# A nanobody against Planococcus acyl-CoA thioesterase

The target is an acyl-CoA thioesterase from Planococcus, possibly a single domain of it.

Target sequence: MFISQPFDEFLEVRYERITDTSVKVTLPIKPIFTASSGFIRGGIISTLADAALRNAISPDEHGRPKVAAVDVNVTFLKKSKSTTLIARAFAVKEGANLTHADCIIHDEHDQVIAKAKAILFNH

Starting nanobody: QVQLVESGGGLVQAGGSLRLSCAASGSISIIYLMGWYRQAPGKQRELVAAINSGGGTDYADSVKGRFTLSRDNAKNTVYLQMNSLKPEDTAVYYCNVMSDRNYWGQGTQVTVSS

The predicted pose of the binder on its target:
Amino acid sequence: MFISQPFDEFLEVRYERITDTSVKVTLPIKPIFTASSGFIRGGIISTLADAALRNAISPDEHGRPKVAAVDVNVTFLKKSKSTTLIARAFAVKEGANLTHADCIIHDEHDQVIAKAKAILFNH
Amino acid sequence: QVQLVESGGGLVQAGGSLRLSCAASGSISIIYLMGWYRQAPGKQRELVAAINSGGGTDYADSVKGRFTLSRDNAKNTVYLQMNSLKPEDTAVYYCNVMSDRNYWGQGTQVTVSS
């Protein structure tokens, strides 16, 4: 089960649960996601990272989120003209009140194009 | 360019143990993630275990408690200790390293006979 926002559904992201604390999210790139240069816009990459990080922790049995993002930081490592981006996110540390999660984004040619991290508040 | 050298696969009877090794060499920058995936015939490649730069680990539910992933940062090497092996663990095991790129090894066969 996944937490998806209407914008993520509009983008047609695809979710795959890896473990209770990790997720893979795939985004097919449409022309409107790119700048006139052909490079994928940073806002699209950031949306993918956010979708992956928020879904790193599996929701409860009723589909309710167990966490809420407090901080999301995205670092752009390489510009990309690729047709698909793949994000993998997982929890790296689970404290009593806060969970830290990491995310790595690569393209269909396996180039790592961005990384992200989040601080998530535990409900 | 990064090259991954995998070793330690083979044939073992159910209940046995194997230790896989994967060494990353070449022009290596920051390594964000290292680990192992596996693929059985007719199935999709699935995560087995992964470890990030900070030491956080992630294991497939099917291997928790039986497999242990460890890393030697000085050698850019990751080890998978596989205990209590089952026929269901039979697969090609691929080393995976995420650095400047998402690198994959050639794979090593693990076969667990009943």

None of these binders has been made or assayed; all structures and binding effects are predictions. Numbering is sequential along each chain rather than by an antibody scheme.

The nanobody sits across the target's strands and adjoining loops. In CDR1, Y32 rests against target L77, I104, V112 and K115, and L33 against target F90. In CDR2, D58 hydrogen-bonds to target T19 and S22 and forms a salt bridge with target R88, which framework Y37 and L47 also contact. CDR3 runs along the target loop from H109 to V112.

Each candidate is made from, and compared with, the best design so far, called the reference. All edits are to the nanobody.

## CDR2 and CDR3

Problem: What does G56H/D58Y do in CDR2?

Solution: It is expected to reduce affinity sharply, and no reliable pose emerges. G56 only grazes target F90 and V92, whereas D58 bonds to target T19, S22 and R88. Losing that carboxylate is a plausible cause, but the edits are not separated.

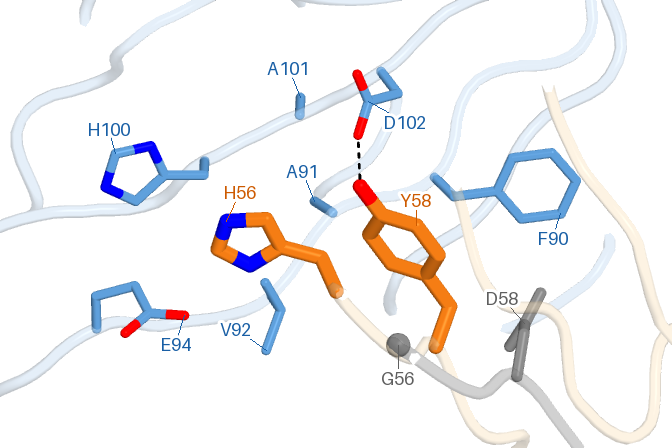
G56H/D58Y near target F90, V92 and D102, with old side chains gray, new ones orange and target residues blue. Throughout, dashed lines are the polar contacts of just the one model drawn; only those that persist from model to model count as bonds in the text.

Problem: Can CDR3 accept N102S?

Solution: This candidate ranks far worse and cannot be placed confidently. N102 pairs backbones with target D110, makes a further hydrogen bond to it and packs against it. Serine is also polar, but probably too short to do the same work.

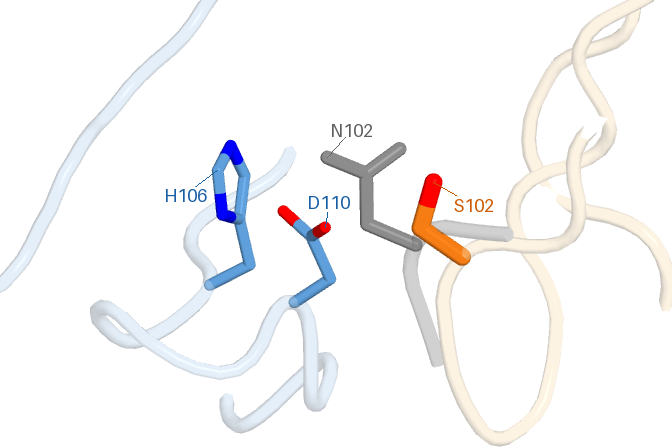
N102S beside target H106 and D110.

Problem: What about G56Y alone?

Solution: The edit is predicted to be neutral and is not kept. Tyrosine lies against target A91 and V92, which glycine scarcely reaches. There is evidently room for a ring, though this one brings no advantage.

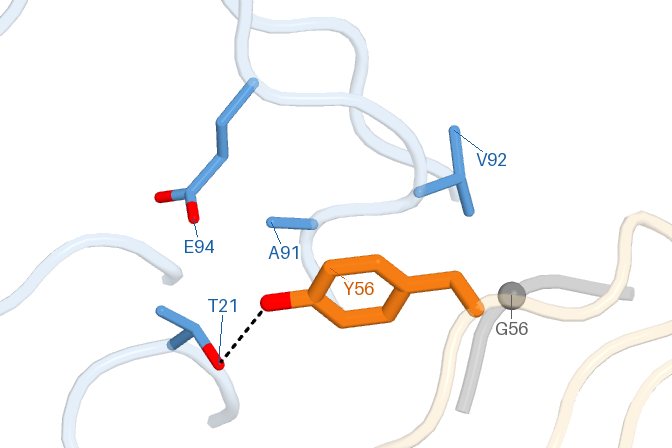
G56Y beside target A91 and V92.

Problem: How does G54D/R101V, in CDR2 and CDR3, compare?

Solution: It ranks better and becomes the reference. G54 has no lasting contact, while D54 forms a salt bridge with target K117, despite approaching the like charge of target D102. V101 trades arginine's contacts with target H109 and Q111 for packing on target D110, and the backbone of binder D100 gains a hydrogen bond to target K78. Either edit could be responsible.

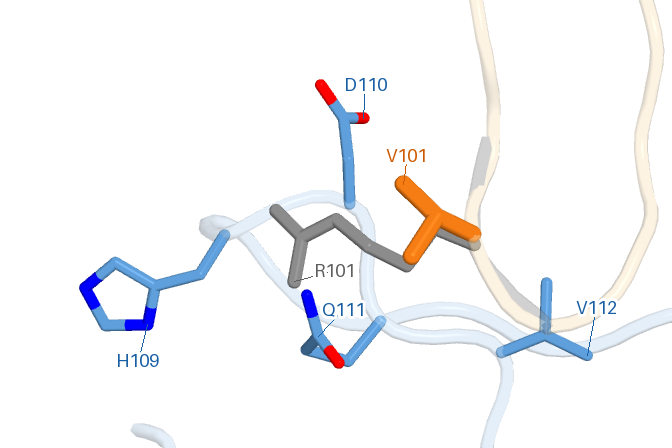
R101V along target H109, D110, Q111 and V112.

## Across the CDRs

Problem: What happens to CDR1 with Y32T/L33E?

Solution: A large drop in affinity is expected, with no dependable pose. Y32 covers a mostly nonpolar patch around target I104, and L33 leans on target R88 and F90. A smaller side chain and a charged one probably cover this surface poorly.

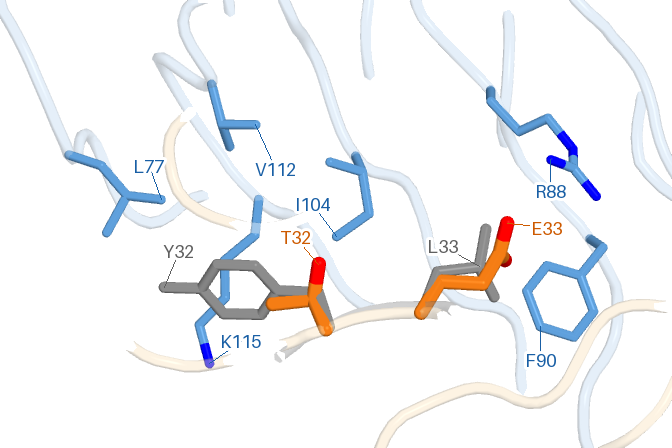
Y32T/L33E, overlaid on the earlier pose, near target R88, F90 and I104.

Problem: Can D58L/D100Y replace these aspartates in CDR2 and CDR3?

Solution: The pair is predicted to be strongly deleterious, and the pose becomes uncertain. Leucine cannot reproduce the side-chain hydrogen bonds of D58 to target T19 and S22. D100 binds target K78 and V112 through its backbone, so any harm from tyrosine may come through loop shape.

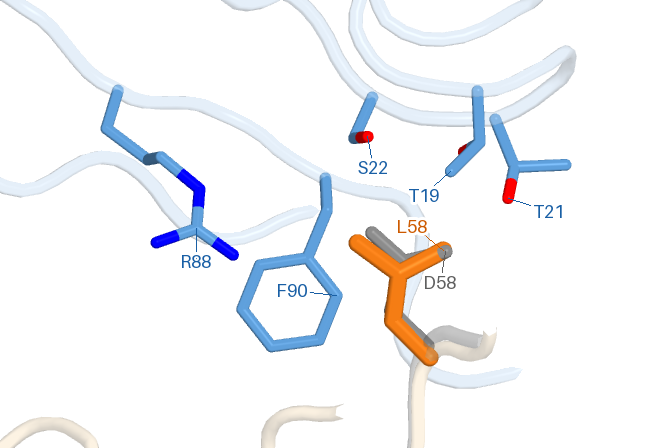
D58L, overlaid on the earlier pose, beside target T19, S22 and R88.

Problem: What if V101R restores the original arginine?

Solution: The ranking holds about level, so V101 stays. Arginine regains its hydrogen bond to the backbone of target H109, while binder D100 loses its bond to target K78. Since this candidate retains D54, the earlier gain probably owes more to G54D.

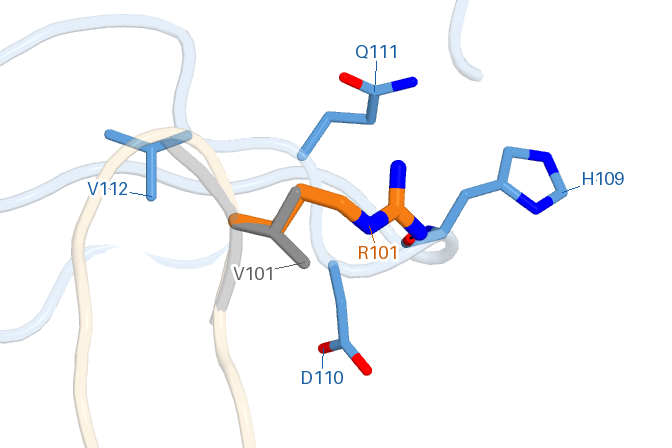
V101R beside target H109, D110 and Q111.

Problem: How does Y59K/S99I, in CDR2 and CDR3, fare?

Solution: It ranks much worse. Before and after, position 59 only brushes target T19, and position 99 target V112. Binder M98 loses its packing on target H106, but the contacts hardly explain so large a fall.

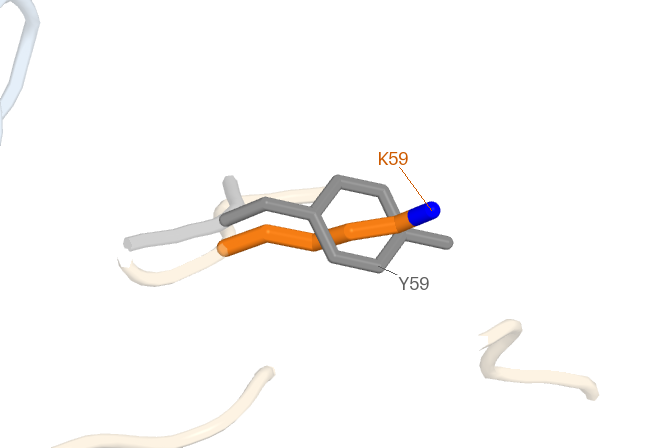
Y59K, with no target residue close enough to draw.

## Position 56 and the other loops

Problem: What does G56W bring to CDR2?

Solution: It is expected to enhance affinity and joins D54 and V101 in the reference. Where glycine barely reaches, tryptophan spreads over target F90, A91 and V92 and hydrogen-bonds to the A91 backbone. This broad contact apparently outweighs the loss of binder Y32 packing on target L77 and of binder N52 contacts with target F90 and D102.

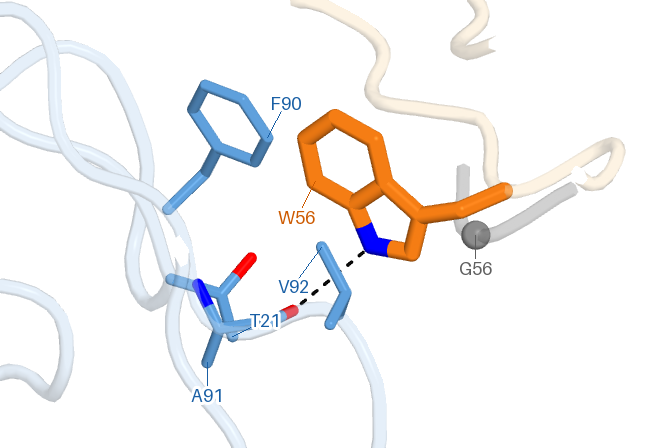
G56W against target F90, A91 and V92.

Problem: What follows from W56V/N102Y?

Solution: The candidate ranks far worse, without a credible pose. Valine lacks the ring that covers target F90 through V92, and tyrosine may fit poorly against target D110. Either change could account for the loss.

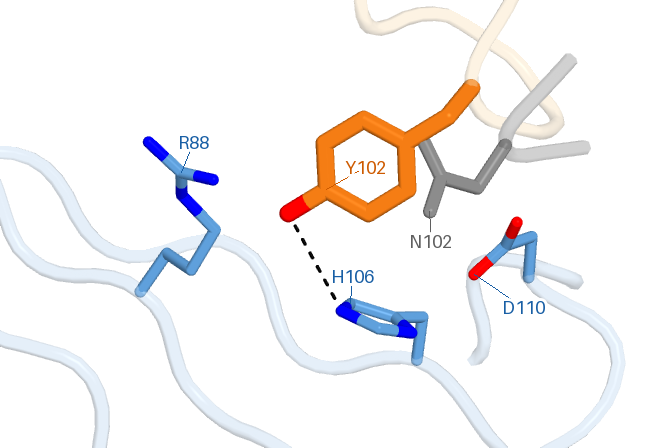
N102Y near target R88, H106 and D110.

Problem: And Y32K/W56Y?

Solution: Predicted affinity falls steeply, and no pose is settled. Y32 packs against target I104 and K115, so lysine would remove a ring and bring like charges together. Tyrosine at 56 was tolerated earlier, which casts more suspicion on Y32K.

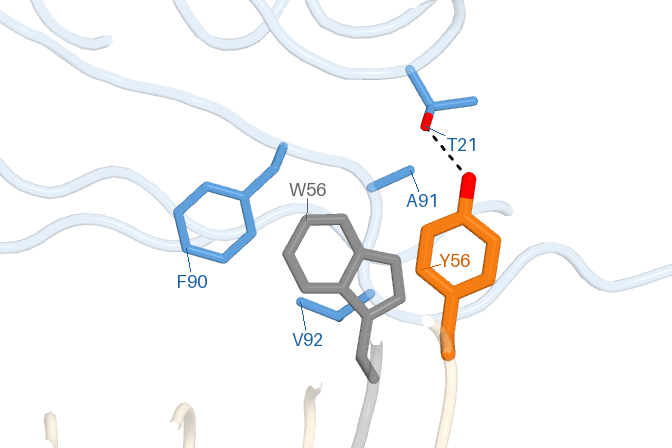
W56Y beside target F90, A91 and V92.

Problem: Is there room for Y32F/N102A?

Solution: This pair is predicted to be highly deleterious, leaving the pose unresolved. Phenylalanine keeps a ring for target I104 and K115, but alanine removes the amide beside target D110. The N102S result makes N102A the likelier cause, without clearing Y32F.

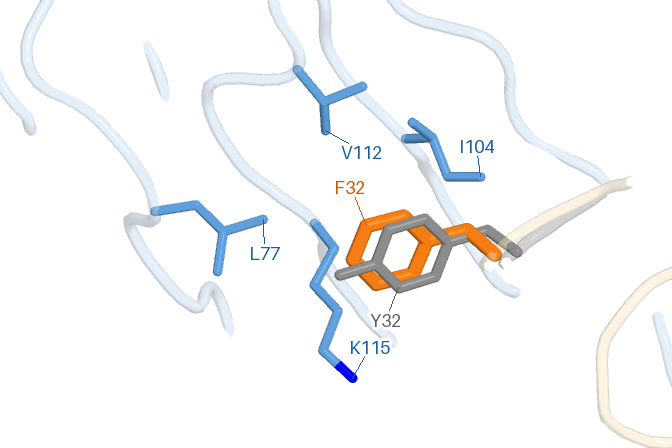
Y32F near target L77, I104, V112 and K115.

Problem: How does W56Y/V101R compare?

Solution: It ranks worse. Y56 keeps the hydrogen bond to target A91 and packs on target A91 and V92, but leaves target F90 to binder N52. R101 again reaches target H109 and Q111, while binder D100 loses target K78 and binder D54 nears the like charge of target D102. Since V101R was neutral earlier, the smaller ring is the more probable cause.

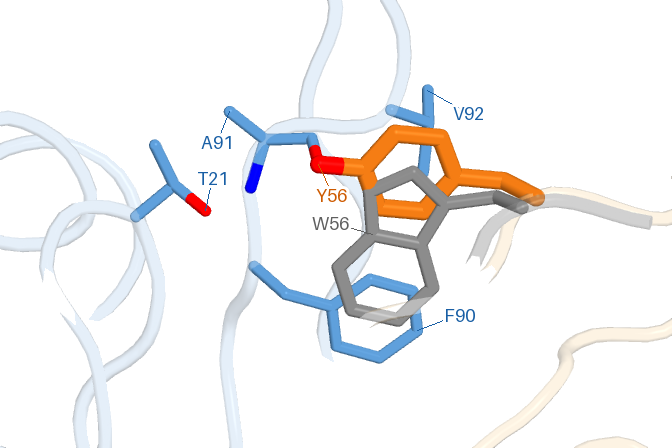
W56Y next to target F90, A91 and V92.

## CDR2 and its surroundings

Problem: What does Y59N do by itself?

Solution: It is expected to reduce affinity. Both tyrosine and asparagine merely skim target T19, so the contacts offer no explanation. Y59 may support the nanobody's own structure.

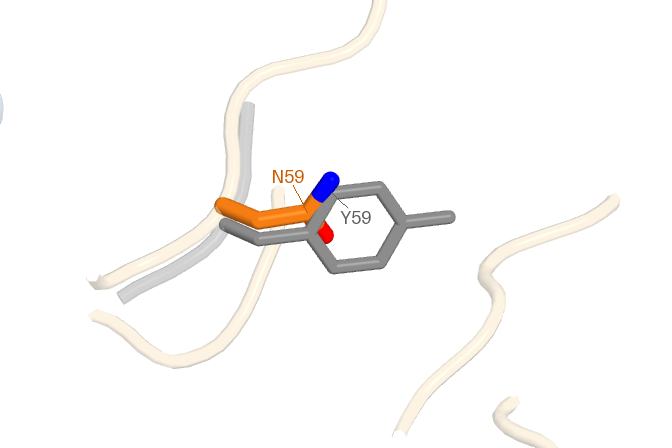
Y59N, with no target residue near enough to show.

Problem: Can W56I stand in for the ring?

Solution: The edit is predicted to be deleterious. Isoleucine packs on target F90 and V92 but loses both the packing and the hydrogen bond at target A91. Binder Y32 and N52 recover some packing, apparently too little to compensate. Hydrophobicity alone seems insufficient here.

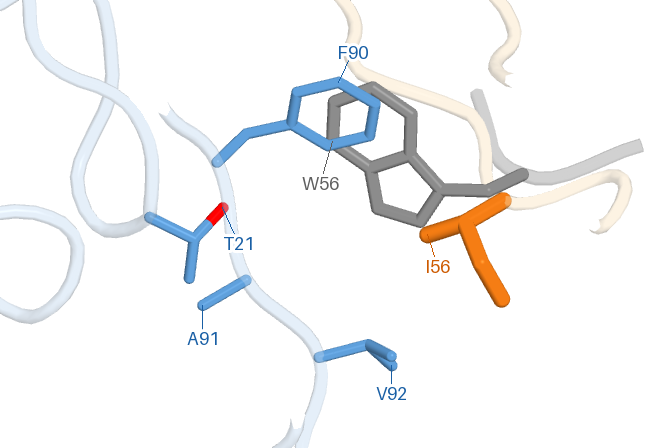
W56I beside target F90, A91 and V92.

Problem: What comes of L33S/N102D, in CDR1 and CDR3?

Solution: It ranks far worse, and its placement is unreliable. Serine offers target F90 less nonpolar surface than leucine does. Aspartate matches asparagine in size but would set a negative charge against target D110. Both changes could contribute.

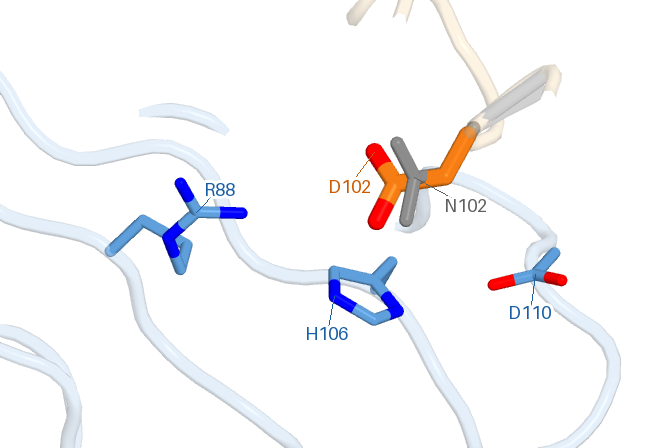
N102D, overlaid on the earlier pose, near target R88, H106 and D110.

Problem: What is the effect of N52D in CDR2?

Solution: A major loss of affinity is predicted, with no trustworthy pose. N52 only lightly touches target V92 and D102, but aspartate would add a negative charge close to the latter. Repulsion is a reasonable inference.

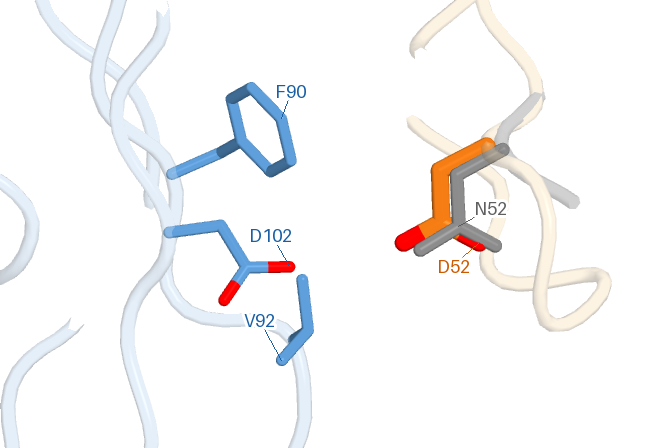
N52D, overlaid on the earlier pose, near target F90, V92 and D102.

## The whole interface

The best design carries G54D/G56W/R101V. It ranks far better than the start, and its predicted interface is moderately confident.

Final nanobody: QVQLVESGGGLVQAGGSLRLSCAASGSISIIYLMGWYRQAPGKQRELVAAINSDGWTDYADSVKGRFTLSRDNAKNTVYLQMNSLKPEDTAVYYCNVMSDVNYWGQGTQVTVSS

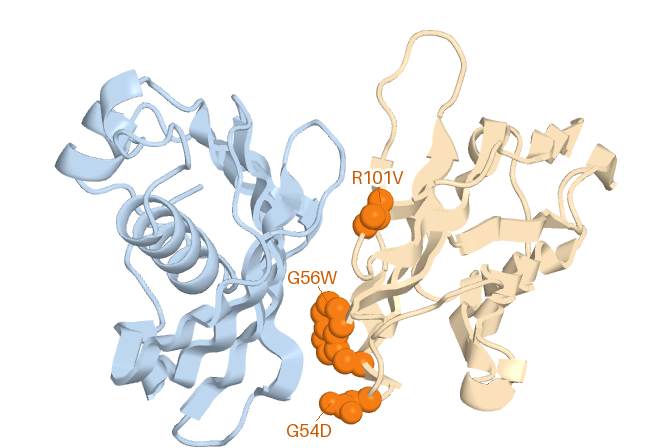
The final complex, with the target pale blue, the nanobody pale orange and the changed side chains as orange spheres.

The predictions favor a broad aromatic side chain at binder position 56, with tryptophan covering target F90 through V92 and bonding to the A91 backbone. They also favor asparagine at binder position 102, against target D110, while binder D100 pairs backbones with target V112. Position 101 accepts valine or arginine. Aspartate at 54 appears helpful, although its salt bridge is not among the final design's main contacts.

Binder Y32 and L33 supply packing on target I104 and F90, and D58 supplies hydrogen bonds to target T19 and S22. These are worth keeping, though each was changed only alongside another edit. Binder Y37, L47 and M98 complete the interface around target I18, R88 and I104.

The predictions argue against a negative charge at binder position 52, against replacing W56 or N102, and against assuming that a residue with little target contact, such as Y59, is free to change.